Mutating a minibinder against a DUF503 protein

An exposed β-sheet poses a mixed chemical problem: a binder has to cover nonpolar side chains while accommodating the backbone groups and charged residues around them. The site here was largely such a sheet, on a DUF503 domain-containing protein from a Gemmatimonadota bacterium.

Target sequence: MSIAVMGCNMEIKLGQSCSLKDKRRVINSIKERLKKNFNLALAEVGTMNEWQYAELAMVTVSNDIRHANSVISKAINFIEKDVRIELLDYELERL

The first parent was an 89-residue, three-helix minibinder: MSRRRRKLSREEREEEFEDYLEAVEDLLEQVLRLLEEFKRSSSGEERRRVERLIKRLRRLIKKFRDEVKDEEEFKEWYKQFKEAFREFR

Computed backbone of the complex, before any changes:
Amino acid sequence: MSIAVMGCNMEIKLGQSCSLKDKRRVINSIKERLKKNFNLALAEVGTMNEWQYAELAMVTVSNDIRHANSVISKAINFIEKDVRIELLDYELERL
Amino acid sequence: MSRRRRKLSREEREEEFEDYLEAVEDLLEQVLRLLEEFKRSSSGEERRRVERLIKRLRRLIKKFRDEVKDEEEFKEWYKQFKEAFREFR
């Protein structure tokens, strides 16, 4: 049995954001909701000065790579349902 | 995929990279917590392997804080970071 650590970087557009304050509110809301529903480490990385764009990194740990993939996939689906944002791209990496 | 971004000055790029490093450090601390939680539900050899990974990650985080100032140093650190996880697969 081995440790599976999966990371995912996501590029997000916030089409309705009119300021960095608006962006922070939406991003913080998304981060809190993701942490409530999934066992994830989360941070906003890059593009912090852009009002309508964000990069989020998330990481999960499991004893099964298939479960780790499932958590990441469910988190992506959860984000895709949020009408405040558009998921532009994502990239997965097993660590 | 096409995105609109303004061009950044050199000073703005350096600030953005510093912010990026701070975000990475925060993420690493969260990963450490995830591993500690994983350890509590593990036993035997798996637990001992997780404990070794946690110890190594703590040293890598300290090294990150102390030594990583630019992109080249980050790439070198990241290689070591990935090696640590590969050994415990």

All structures and binding effects below came from computation, not measurement. Mutations always refer to the binder, and target residues are marked as such.

Checked in silico, L27→Y with V50→M looked like a large downgrade. In helix 1, L27 had rested on target A41, L42, A43 and V59. Tyrosine exchanged target V59 for A57, and the binder shifted, while M50 in helix 2 still met target I3. The ring may have been too bulky, though either mutation could have contributed.

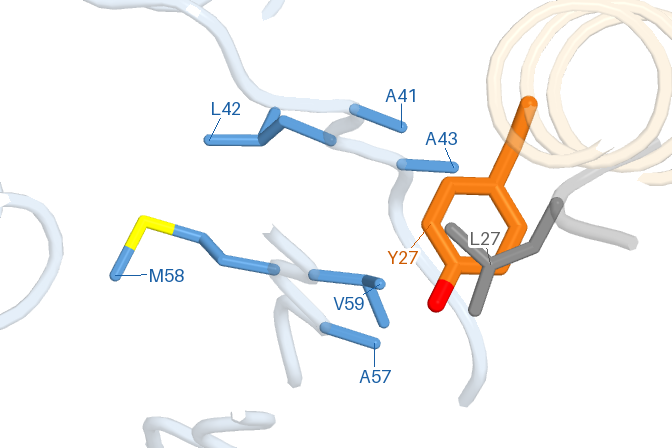
L27→Y, with the old side chain gray, the new one orange and target residues, including A41, A43, A57 and V59, blue. Each close-up shows one of several predicted models, with close polar atoms joined by dashes; a bond that most other predictions lack is treated as absent in the text.

Within the binder, L34→Y and R89→D sharply decreased predicted affinity. L34 had covered target L40, A41 and V61, and the C-terminal R89 had hydrogen-bonded to the backbone of target R94 and L95. No reliable binding arrangement emerged, so crowding by tyrosine and the loss of arginine's hydrogen-bond donors were only possible explanations.

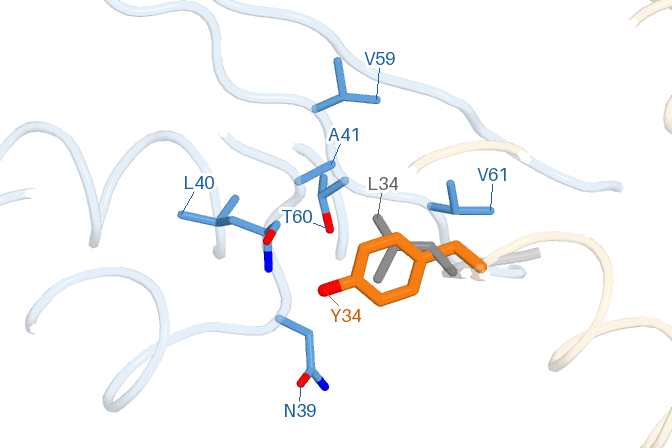
L34→Y beside target L40, A41 and V61.

Where L53→A and R89→M were made, modelled affinity fell. Methionine still lay against target R94 and L95 but lacked the hydrogen bonds, and alanine gave up a faint helix 2 contact with target I3. Binder F38 also lost target V61, and binder F85 lost target L95. Nonpolar contact seemed a poor substitute for arginine's bonds.

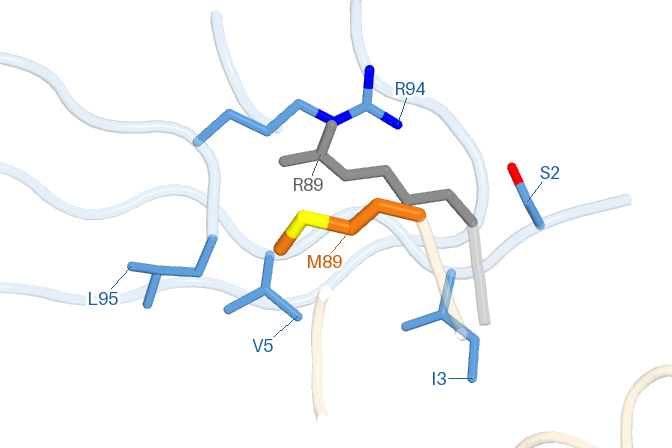
R89→M near target I3, R94 and L95.

After Y20→F and L34→F, the binder was predicted to bind far more loosely. F20 kept the contact with target V45, and F34 added target N39. Nearby, however, binder Q30 lost its hydrogen bond to target K35, and binder L35 left target V61. A ring at position 34 may have disturbed the seating of helix 1.

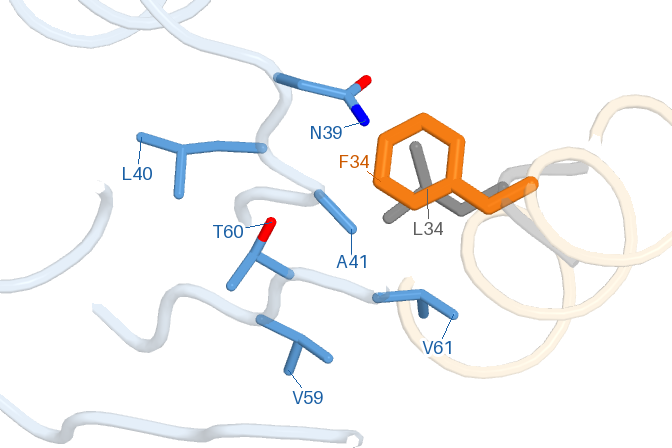
L34→F beside target N39, L40, A41 and V61.

Once R3→V and L35→P were introduced, computed binding was about as before, and the parent stayed. Position 3 lost target Y53, and proline only grazed target V61. Proline usually strains a helix, but new hydrogen bonds from binder L34 and E37 to target N39 may have offset those lost by binder E16 and Q30.

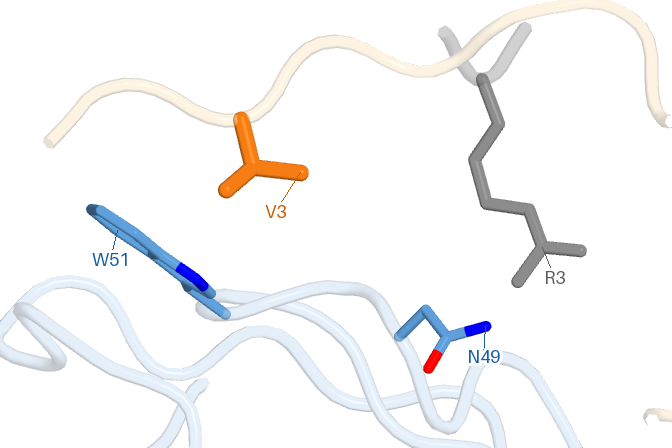
R3→V with target N49 and W51, the old binder overlaid on the new pose.

In silico, R3→I with E37→L looked like a wash. R3 had touched target Y53 and E37 had brushed target N39, whereas neither replacement held a contact. Those peripheral interactions apparently contributed little.

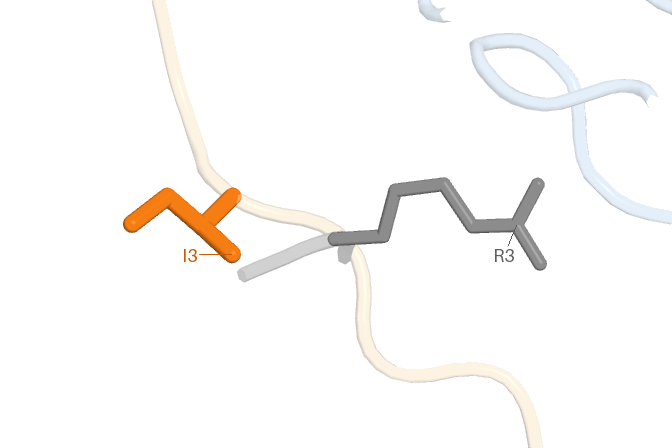
R3→I, the old binder overlaid on the new pose, with no target residue near enough to draw.

At the binder's N-terminus, M1→F and S2→L increased predicted affinity. M1 had lain on target L88 and D89. F1 settled elsewhere, against target G7, C8, A57, V59 and L95, with backbone hydrogen bonds to target N9 and E93. Glycine and alanine leave room on a sheet, which plausibly suited a flat ring. L2 only skimmed target V45 and A57, where serine had held no contact, and binder R6 gained a salt bridge to target E11. The contacts pointed to F1, although neither mutation was tested alone. This variant became the parent.

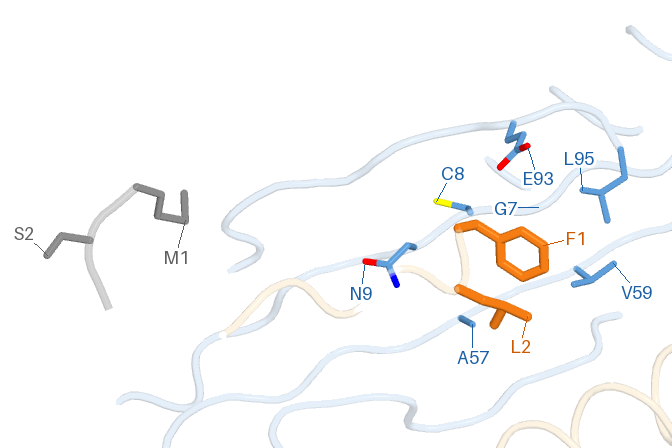
M1→F and S2→L with target G7, C8, A57, V59 and L95, the old binder overlaid on the new pose.

With L35→V and F81→I, modelled affinity was preserved. Position 35 moved from target V61 to I3, and position 81 in helix 3 let go of target L95. New contacts, including binder L27 on target V59 and binder L53 on target I3, may have compensated.

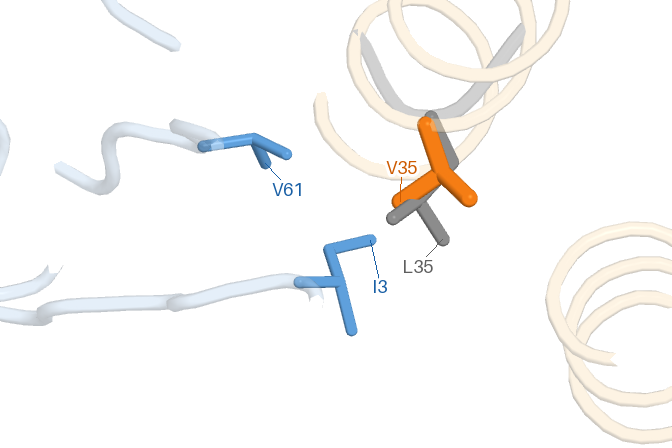
L35→V beside target I3 and V61.

After F1→Y and Y78→R, the binder was expected to bind more loosely. Y1 touched only target N9 and A57, without the backbone hydrogen bonds, while position 78 lost just a marginal contact with target E93. Burying a hydroxyl without a partner is costly, which could explain the ring's retreat from the nonpolar patch.

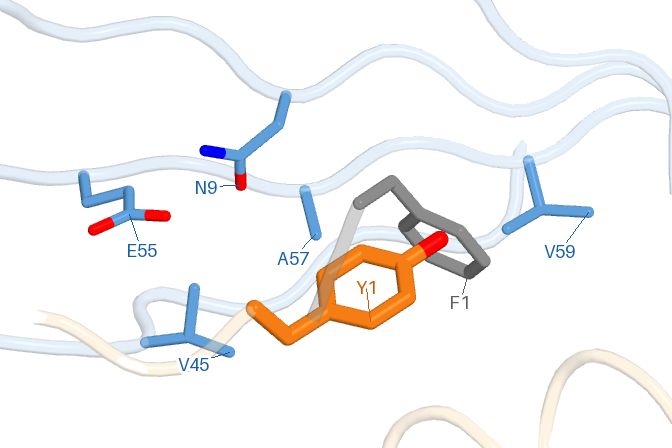
F1→Y with target N9, A57 and V59, the old binder overlaid on the new pose.

Once R3→L and D26→E were in place, the modelled binder bound much as before. R3 had been in slight contact with target N9 and E55, and D26 with target L42. Those contacts lapsed, and binder R4 formed salt bridges with target E11 and D89, suggesting that the tail's arginines could stand in for one another.

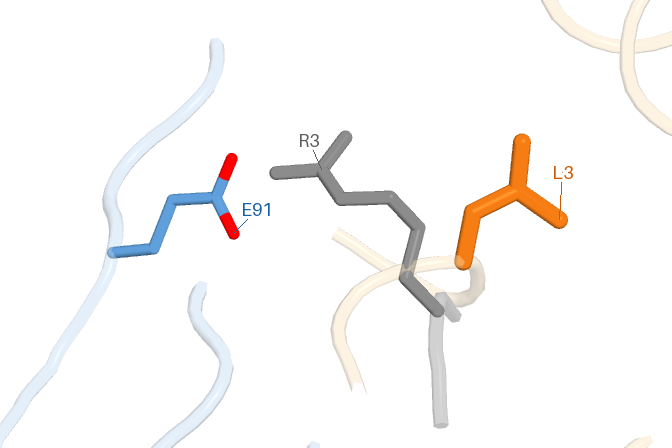
R3→L near target E91.

Checked computationally, F1→Y with Y20→E looked like a downgrade. Y1 lost phenylalanine's seat on the sheet and scarcely reached target N9. E20 retained target V45 and added G46, though it put a charge beside a nonpolar side chain. The repeated loss of contacts cast suspicion on the tyrosine hydroxyl at position 1.

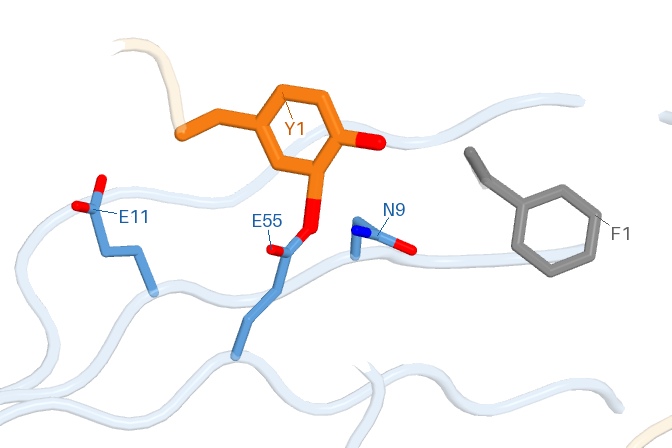
F1→Y with target N9, E11 and E55, the old binder overlaid on the new pose.

The R4→L and E46→D changes did not appreciably alter predicted affinity. Position 4 lost a glancing contact with target E55. In helix 2, E46 had hovered by target M1, S2 and N63, and the shorter aspartate hydrogen-bonded to the backbone of target M1. The loss of binder R6's salt bridge may have cancelled any benefit.

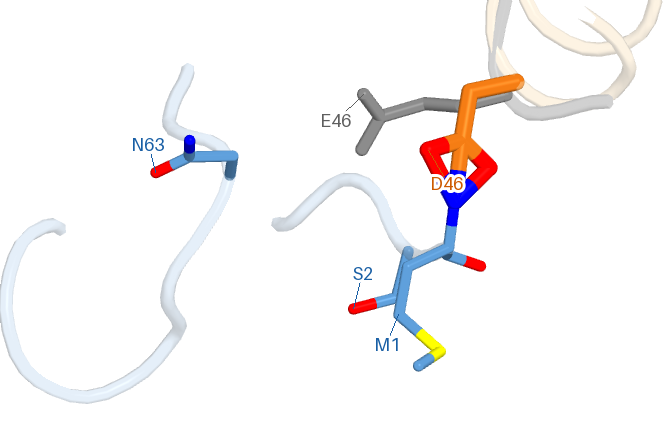
E46→D beside target M1, S2 and N63.

Where L2→M and R89→Q were made, computed affinity dropped. M2 held no contact, and binder F1 lost part of its grip on the sheet. Glutamine, shorter than arginine and uncharged, did not keep the hydrogen bonds to the backbone of target R94 and L95. Either end of the binder could have been responsible.

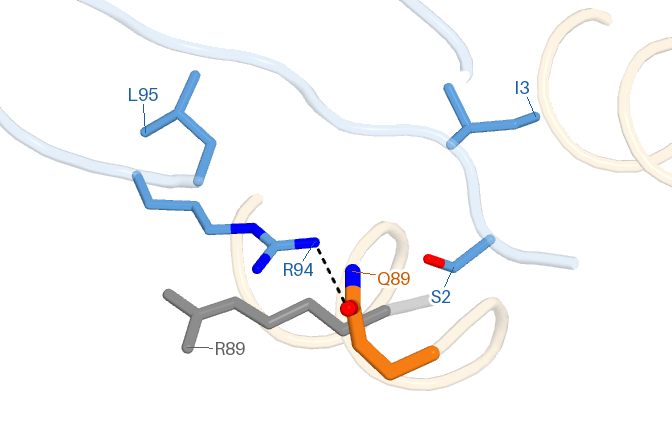
R89→Q near target S2, I3, R94 and L95.

After F85→Y and R89→L, predicted binding was much looser. F85 had covered target V5 and L95; tyrosine gained a hydrogen bond to the backbone of target L95 but left target V5. Leucine's side chain could not replace arginine's hydrogen bonds, and binder F81 also lost target L95. The end of helix 3 appeared to lose both polar and nonpolar support.

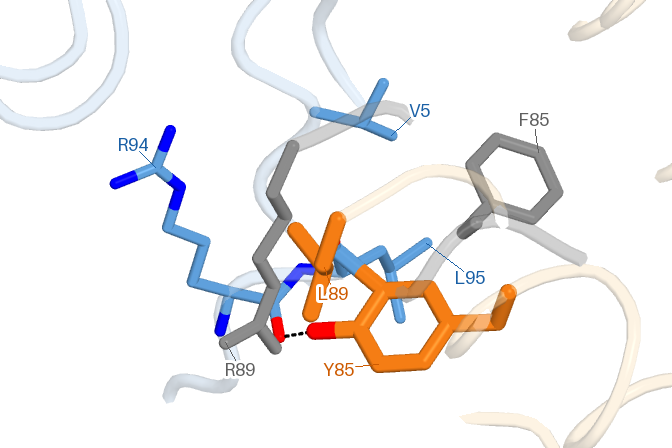
F85→Y and R89→L beside target V5, R94 and L95.

Once E15→I and L27→Y were introduced, the binder bound far more loosely in the model. Position 15 had no lasting contact in either form. Y27 kept leucine's partners and added target A57 and V59, while binder F1 lost target G7 and A57. The rings may have competed for space, but L27→Y had also fared badly before F1 was present, suggesting a more general problem of bulk.

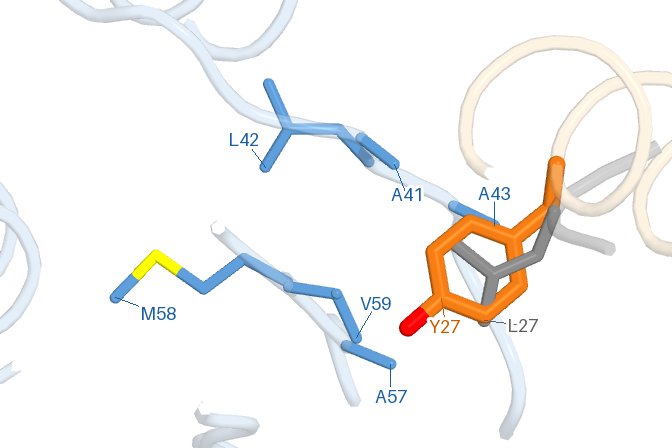
L27→Y beside target A41, L42, A43, A57 and V59.

In silico, R5→T with Y78→D looked neutral. R5 had hydrogen-bonded to target N9 and E55 and formed salt bridges with target D89 and E91. Threonine kept none of this, and D78 lost tyrosine's faint contact with target E93. The contacts did not explain the tolerance, although exposed polar pairs often gain little over contact with water.

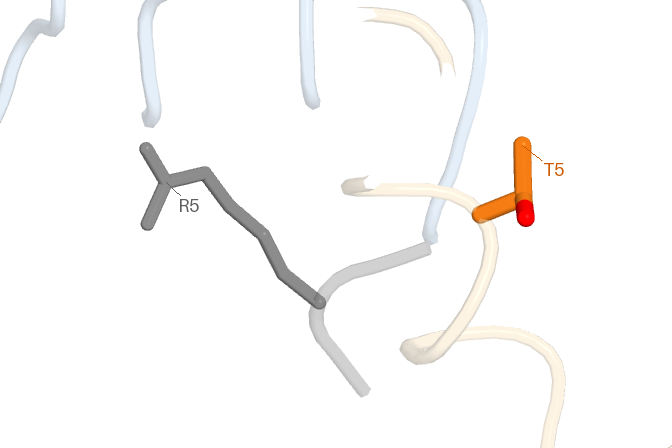
R5→T, the old binder overlaid on the new pose, with no target residue within drawing range.

Within the binder, E15→S and K82→I left predicted affinity about unchanged. Position 15 again stayed off the target. Isoleucine gave up K82's salt bridge to target E93 and only brushed target E93 and L95, so this charge pair also seemed dispensable.

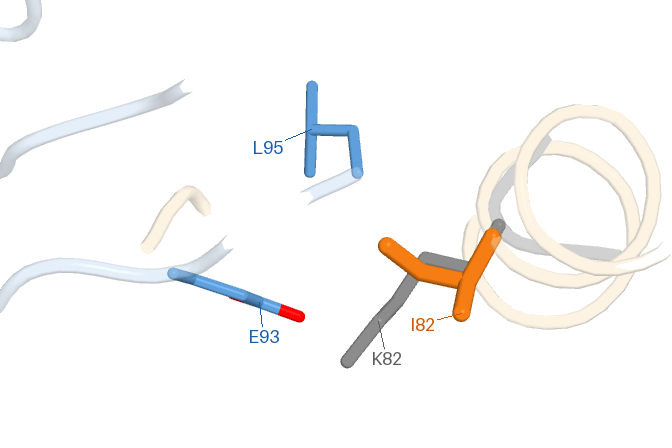
K82→I beside target E93 and L95.

Where V31→I and E46→L were made, modelled affinity climbed. I31 kept valine's contact with target V59 while offering an extra carbon. L46 rested against target M1 and S2, which glutamate had hardly reached. Target I3 gained a contact from binder L53 and a backbone-to-backbone hydrogen bond with binder R89. Closer nonpolar packing was a plausible cause, though the mutations were not separated. Both were kept.

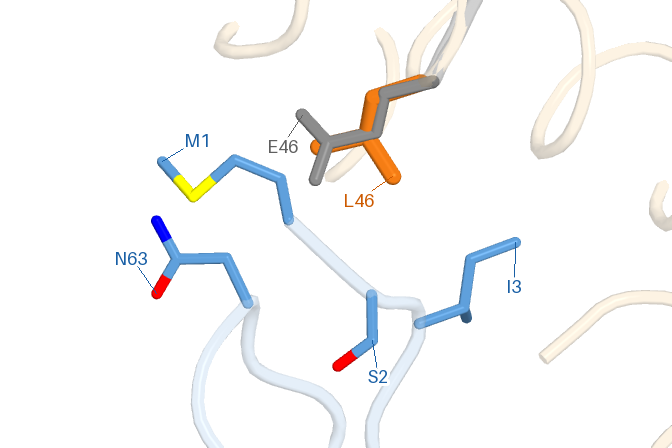
E46→L beside target M1, S2, I3 and N63.

The best design overall carried M1→F, S2→L, V31→I and E46→L, and was predicted to bind more tightly than the starting binder: FLRRRRKLSREEREEEFEDYLEAVEDLLEQILRLLEEFKRSSSGELRRRVERLIKRLRRLIKKFRDEVKDEEEFKEWYKQFKEAFREFR

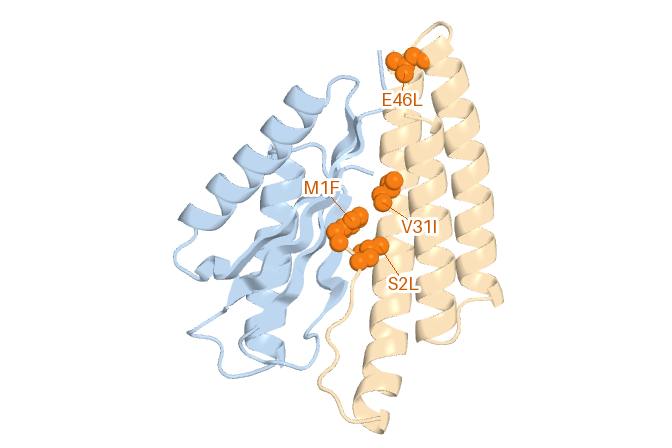
The final complex, with the target pale blue, the binder pale orange and side chains that differ from the start as orange spheres.

For this target, the predictions favored an aliphatic face on helix 1, with binder L27, I31 and L34 covering the sheet around target A41, A43, V59 and V61. Binder Y20 and F38 flanked that face, and Q30 supplied hydrogen bonds. They also favored phenylalanine at binder position 1, over target G7 and A57, and leucine at 46, against the target's N-terminus, though each arrived with a second mutation. At the target's C-terminus, they favored binder F85 for packing and R89 for backbone hydrogen bonds, despite the like charge of nearby target R94.

On the evidence of paired mutations, the predictions disfavored aromatic rings at binder positions 27 and 34, tyrosine at 1 and possibly 85, and every replacement tried for R89. Binder positions 3 to 5, 35, 81 and 82 tolerated change, suggesting that well-sized nonpolar side chains and bonds to the target backbone mattered more than peripheral salt bridges.